# Side-chain substitutions in a minibinder against a bacterial YbaK domain protein

This site on a bacterial YbaK/aminoacyl-tRNA synthetase-associated domain-containing protein poses a mixed chemical problem. Phenylalanines on its loops lie among basic and acidic side chains, so a binder has to cover nonpolar surface while accommodating the charges around it.

Target sequence: MTRGEVEAWLKEKGIPFEVTEHEPVFTIEEMERLGLTKLGTVCKNLFLRDGKGTKHFLVVMREDRRADLKRLSAQLNASRLSFASAERLMKYLGLTQGAVTPLGILNDASHQVIVVLDKGLLGEKRLGIHPCENTATLWISCPDLLKVVELCGNPLIEENFD

Starting minibinder, 94 residues: SDEERMRELARRQVERSLRESPEFRRLVEELLRDAGRLSREEARERLDRILMVHEEIMGGDSDLFDWYASTAFDEEGPQAALDFLREALAAYRR

Every structure here is predicted, and every binding outcome is inferred from those structures without measurement. Each design derives from the template, the best sequence up to that point. Residues belong to the binder unless marked as the target's.

## Arginine in place of Asp66

Predicted binding by this variant surpasses that of the starting design. Both side chains rest against target Phe83 from helix 4, but the binder shifts. Arg44 gains a hydrogen bond to the backbone of target Phe83 and Glu45 meets target Arg80, while Trp67 leaves target Phe83. The benefit may lie in this repositioning. The design becomes the template.

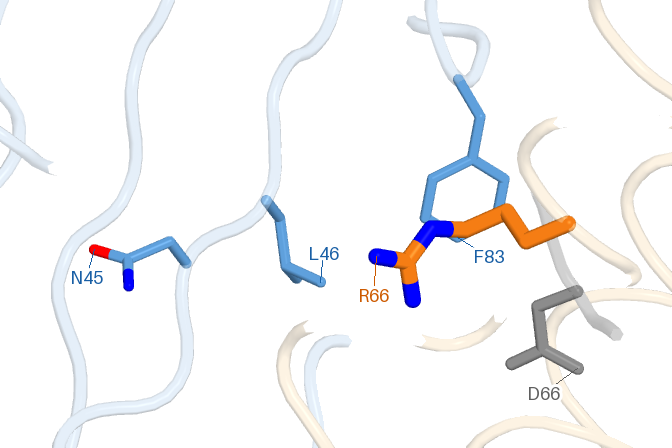
Arginine (orange) in place of Asp66 (gray), with target Asn45, Leu46 and Phe83 (blue). These views use one predicted model apiece and draw its polar contacts as dashes; the text goes by what most predictions agree on, which may be fewer bonds.

## Asparagine in place of Arg16, leucine in place of Asp61, tyrosine in place of Leu64

With these substitutions, the binder is expected to bind less avidly. Position 16 stays out of contact, the previously free loop position 61 grazes target Ile28, and Tyr64 adds target Thr27 to its contact with target Phe26. Glu45 loses its salt bridge to target Arg80, which may outweigh these additions.

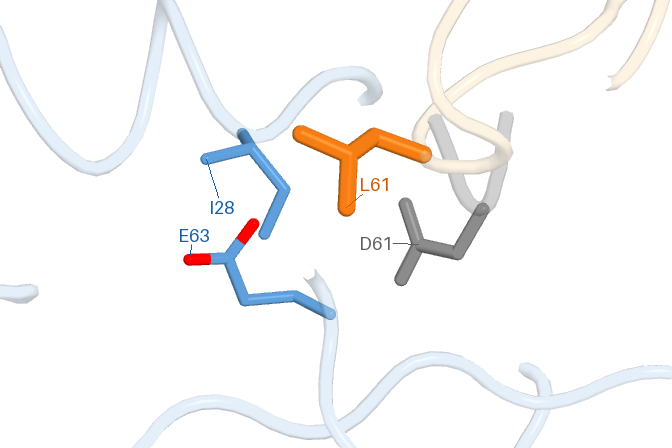
Leucine in place of Asp61, with target Ile28 and Glu63 and the old binder overlaid on the new pose.

## Asparagine in place of Asp48, alanine in place of Glu55, proline in place of Asp61

Per the model, binding moves sharply downward, and no reliable complex emerges. In the template, Asp48 and Glu55 on helix 3 form salt bridges with target Arg80 and Lys44, respectively. Removing both charges is a plausible cause, although proline may also distort the loop.

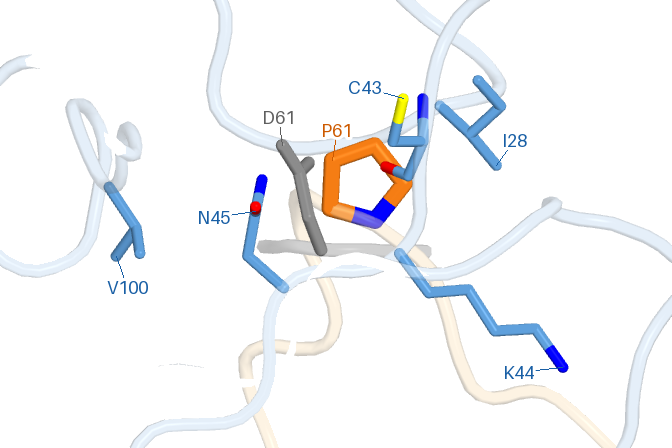
Proline in place of Asp61, with target Ile28, Lys44 and Val100.

## Serine in place of Met6, lysine in place of Met52, phenylalanine in place of Arg66

If we introduce these substitutions, we see much looser predicted binding. Ser6 on helix 1 only brushes target Phe26 and Gln97, which methionine covers. Lys52 gives up target Asp68, Leu69 and Phe83, while Phe66 lies against target Ala67, Leu69 and Phe83 in a shifted pose. This design alone cannot apportion the loss.

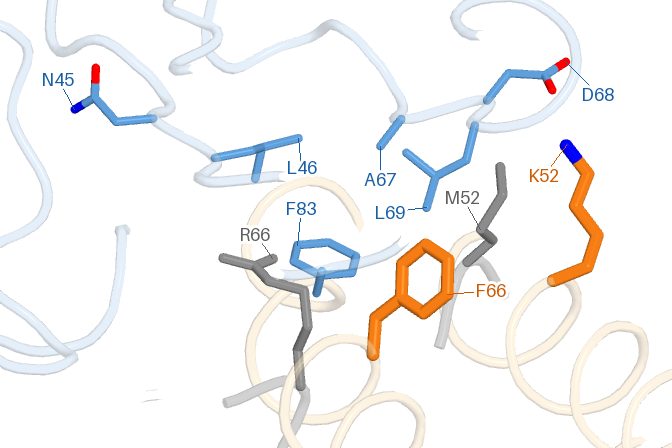
Phenylalanine in place of Arg66 and lysine in place of Met52, with target Ala67, Asp68, Leu69 and Phe83.

## Phenylalanine in place of Leu9, threonine in place of Asp48, arginine in place of Glu56

Modelled binding by this variant trails that of the template. Phe9 extends beyond target Phe26 to target Thr27 and Glu30. However, the binder shifts, Thr48 loses all the aspartate's contacts, and Arg56 leaves target Arg66, perhaps through charge repulsion. Extra packing on helix 1 apparently cannot offset the losses on helix 3.

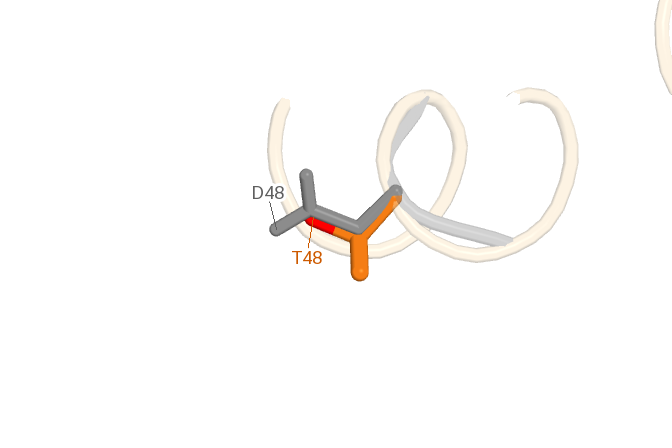
Threonine in place of Asp48, with the old binder overlaid on the new pose and no target residue near enough to draw.

## Asparagine in place of Asp74

With this substitution, the binder is predicted to bind far less avidly. Asp74 on helix 4 forms a salt bridge with target Arg49, whereas Asn74 only skims target Ser82 in a shifted pose. Because the two side chains are similar in size, the lost charge is the likely cause.

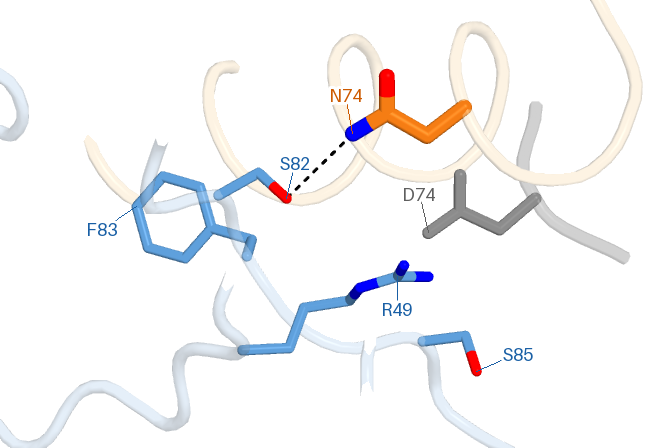
Asparagine in place of Asp74, with target Arg49, Ser82, Phe83 and Ser85.

## Phenylalanine in place of Arg66

Per the model, binding moves steeply downward. Phe66 still lies against target Phe83, but Glu45 loses its salt bridge to target Arg80 and Asp48 its packing against target Ser82. Pairing two aromatic rings here seems to come at the expense of the fit along helix 3.

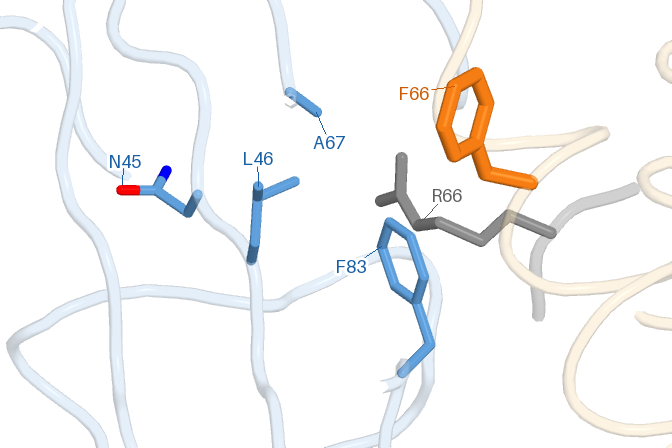
Phenylalanine in place of Arg66, with target Asn45, Leu46, Ala67 and Phe83.

## Aspartate in place of Met52

If we introduce this aspartate, we see roughly steady predicted binding. Methionine's packing against target Asp68, Leu69 and Phe83 gives way to a glancing contact with target Arg66. The binder shifts, and new salt bridges from Glu55 to target Arg66 and from Asp63 to target Lys44 may compensate. The template keeps Met52.

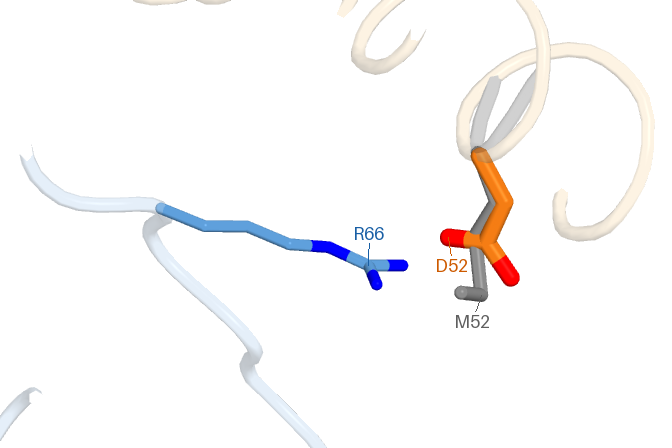
Aspartate in place of Met52, with target Arg66 and the old binder overlaid on the new pose.

## Glutamine in place of Leu9

Computed binding by this variant resembles that of the template. Nonpolar contact with target Phe26 is exchanged for a hydrogen bond to target Glu30, apparently an even trade. The substitution is not carried forward.

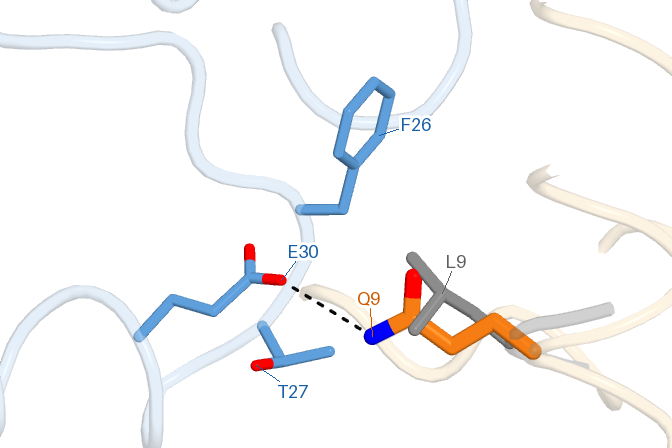
Glutamine in place of Leu9, with target Phe26, Thr27 and Glu30.

## Glycine in place of Asp48

With glycine here, the binder is expected to bind far less avidly, and it cannot be placed on the target with confidence. Asp48 pairs with target Arg80, hydrogen-bonds to target Ser82 and touches target Leu69. Glycine has no side chain for these roles and may also loosen the helix.

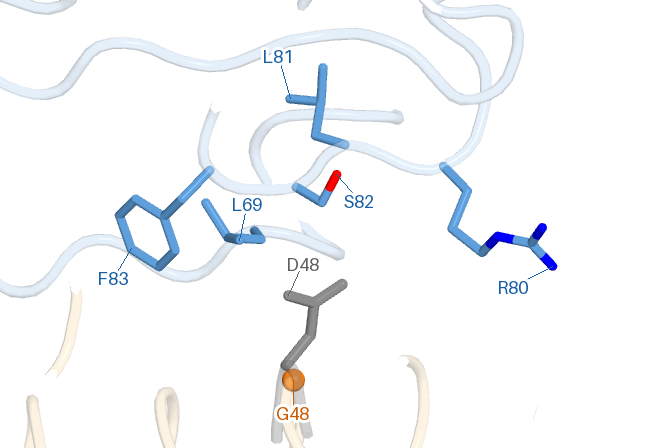
Glycine in place of Asp48, with target Leu69, Arg80 and Ser82.

## Serine in place of Leu51

Per the model, binding moves far downward, leaving no dependable bound arrangement. Leu51 sits against target Phe83 from helix 3. A small polar serine probably cannot cover that ring, and it may weaken the binder's own packing.

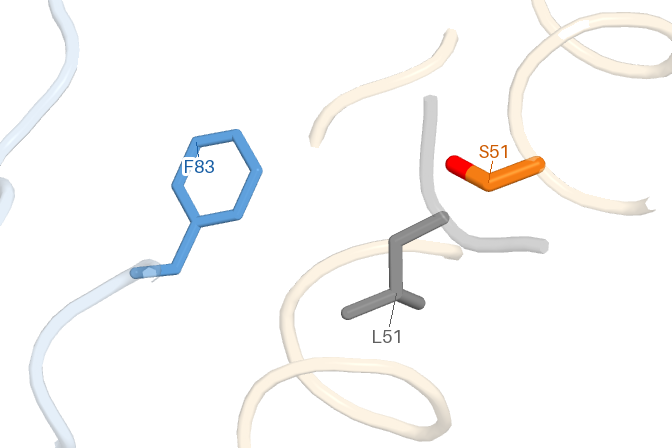
Serine in place of Leu51, with target Phe83.

## Arginine in place of Glu75

If we introduce this arginine, we see looser predicted binding. Glu75 on helix 4 hydrogen-bonds to target Ser85 despite the like charge of nearby target Glu87. Arg75 forms a salt bridge with that glutamate but loses the serine, while Trp67 leaves target Phe47 and Thr71 loses packing against target Ala86. Better charge pairing seems insufficient to repay these losses.

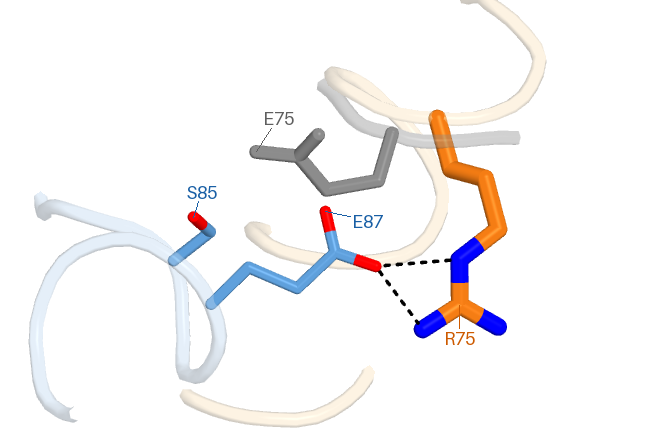
Arginine in place of Glu75, with target Ser85 and Glu87.

## Glutamate in place of Met52, glutamine in place of Arg66, valine in place of Thr71

Predicted binding by this variant trails that of the template. The pose shifts, Glu52 makes no lasting contact, and Gln66 stays on target Phe83. Val71 touches target Phe83 and Ser85 but lacks threonine's hydroxyl and its hydrogen bond to the backbone of target Ala86. That loss may contribute, as may the removal of the arginine.

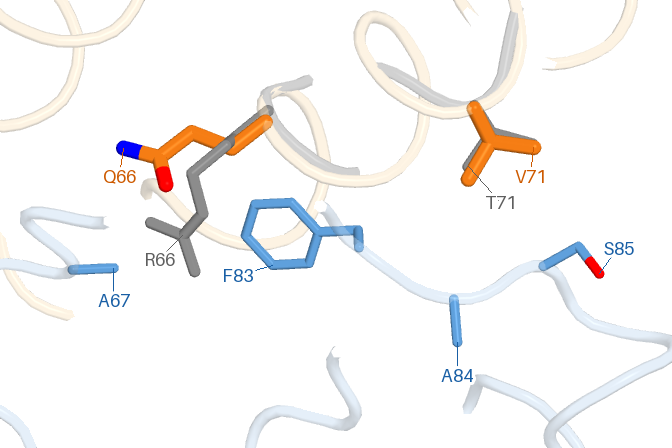
Valine in place of Thr71 and glutamine in place of Arg66, with target Phe83 and Ser85 and the old binder overlaid on the new pose.

## Aspartate in place of Glu55, glutamine in place of Arg66, arginine in place of Thr71

With these substitutions, the modelled binder binds much less avidly. Asp55 preserves the salt bridge to target Lys44 and adds contacts with target Arg66 and Ala67, while Gln66 remains on target Phe83. Arg71 scarcely meets target Ala86 and loses the backbone hydrogen bond. Its bulk may fit poorly, but its effect is not isolated.

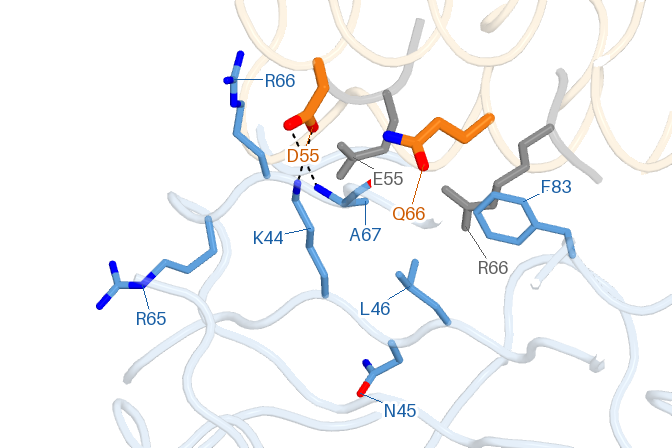
Aspartate in place of Glu55 and glutamine in place of Arg66, with target Lys44, Arg66, Ala67 and Phe83.

## Phenylalanine in place of Leu51, methionine in place of Glu55, aspartate in place of Glu75

Per the model, binding moves downward. Phe51 keeps contact with target Phe83, Met55 trades the salt bridge to target Lys44 for packing against target Leu46 and Phe83, and the shorter Asp75 loses target Ser85 while staying near target Glu87. The binder shifts, taking Arg5 and Met6 off target Phe26. Any of these losses could contribute.

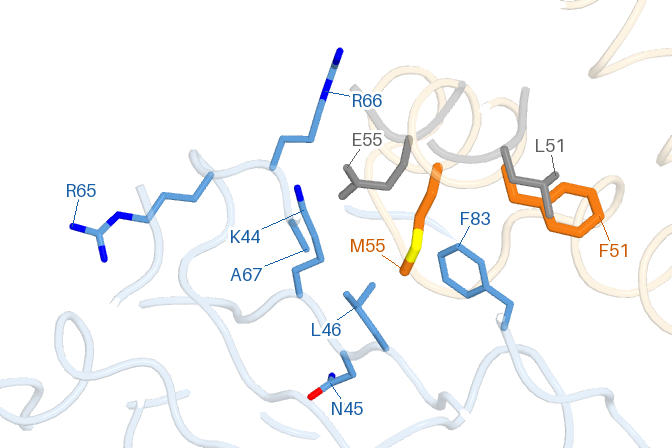
Methionine in place of Glu55 and phenylalanine in place of Leu51, with target Lys44, Leu46 and Phe83.

## Threonine in place of Met52

If we introduce this threonine, we see essentially steady computed binding. Thr52 retains none of methionine's contacts, but in the shifted pose Asp63 pairs with target Lys44 and Arg66 hydrogen-bonds to the backbone of target Ala67, possibly compensating. The template is unchanged.

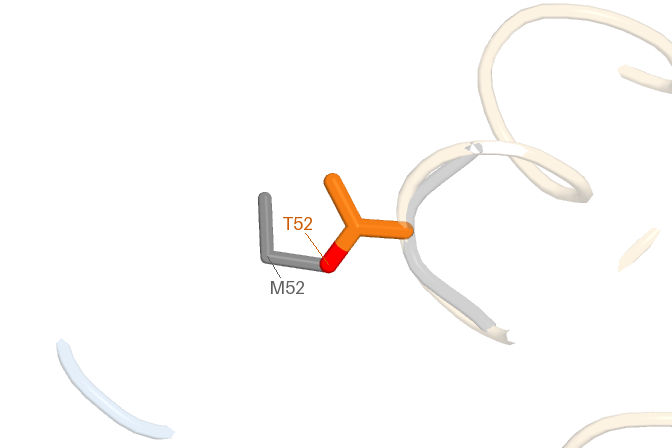
Threonine in place of Met52, with the old binder overlaid on the new pose and no target residue within drawing range.

## Glutamine in place of Met52, serine in place of Leu64, phenylalanine in place of Trp67

Predicted binding by this variant surpasses that of the template. Gln52 stays against target Asp68 and adds a hydrogen bond to the backbone of target Leu69. Ser64 leaves target Phe26 and grazes target Gln97. Phe67 loses target Phe47 but keeps tryptophan's other partners, target Ser85, Ala86, Leu89, Gln97 and Val100. The new hydrogen bond or the smaller ring may help, though no substitution is tested alone. All three are carried forward.

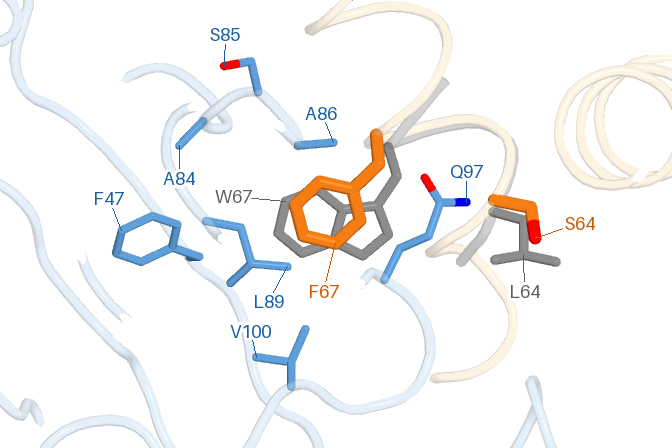
Phenylalanine in place of Trp67 and serine in place of Leu64, with target Phe47, Ala86, Leu89, Gln97 and Val100.

## The resulting design

The best design overall carries Gln52, Ser64, Arg66 and Phe67. Its interface is modelled with confidence, and its predicted binding far exceeds that of the starting design.

Final sequence: SDEERMRELARRQVERSLRESPEFRRLVEELLRDAGRLSREEARERLDRILQVHEEIMGGDSDSFRFYASTAFDEEGPQAALDFLREALAAYRR

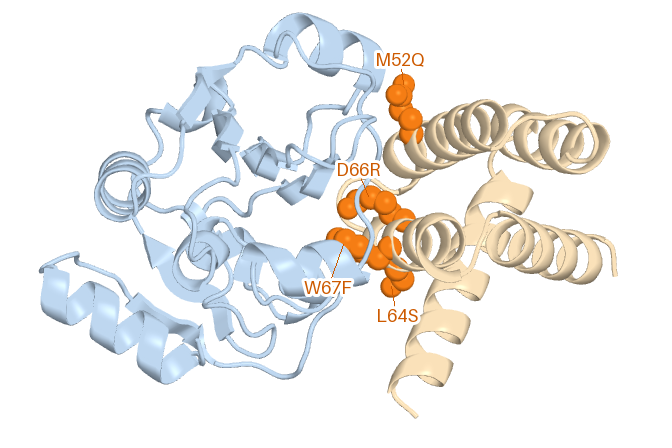
The final complex, with the target pale blue, the binder pale orange and side chains that differ from the start as orange spheres.

## What the predictions favor

The predictions favor an interface carried by helices 3 and 4, with acids facing the target's basic residues. Single substitutions support Asp48 opposite target Arg80 and Asp74 opposite target Arg49, while the case for Glu55 opposite target Lys44 rests on combined changes. Beside target Phe83, they favor nonpolar Leu51 over serine, and Arg66 over aspartate or phenylalanine. The best design also sets an aromatic ring at position 67 against target Leu89 and Val100, and hydrogen-bonding side chains at 52, 71 and 75.

Position 9 tolerates glutamine, and position 52 aspartate or threonine. The predictions disfavor removing the acids at 48 or 74, and reversing the charge at 75 even though this creates a salt bridge. A contact gained at one position has to be weighed against those lost across the rest of the interface.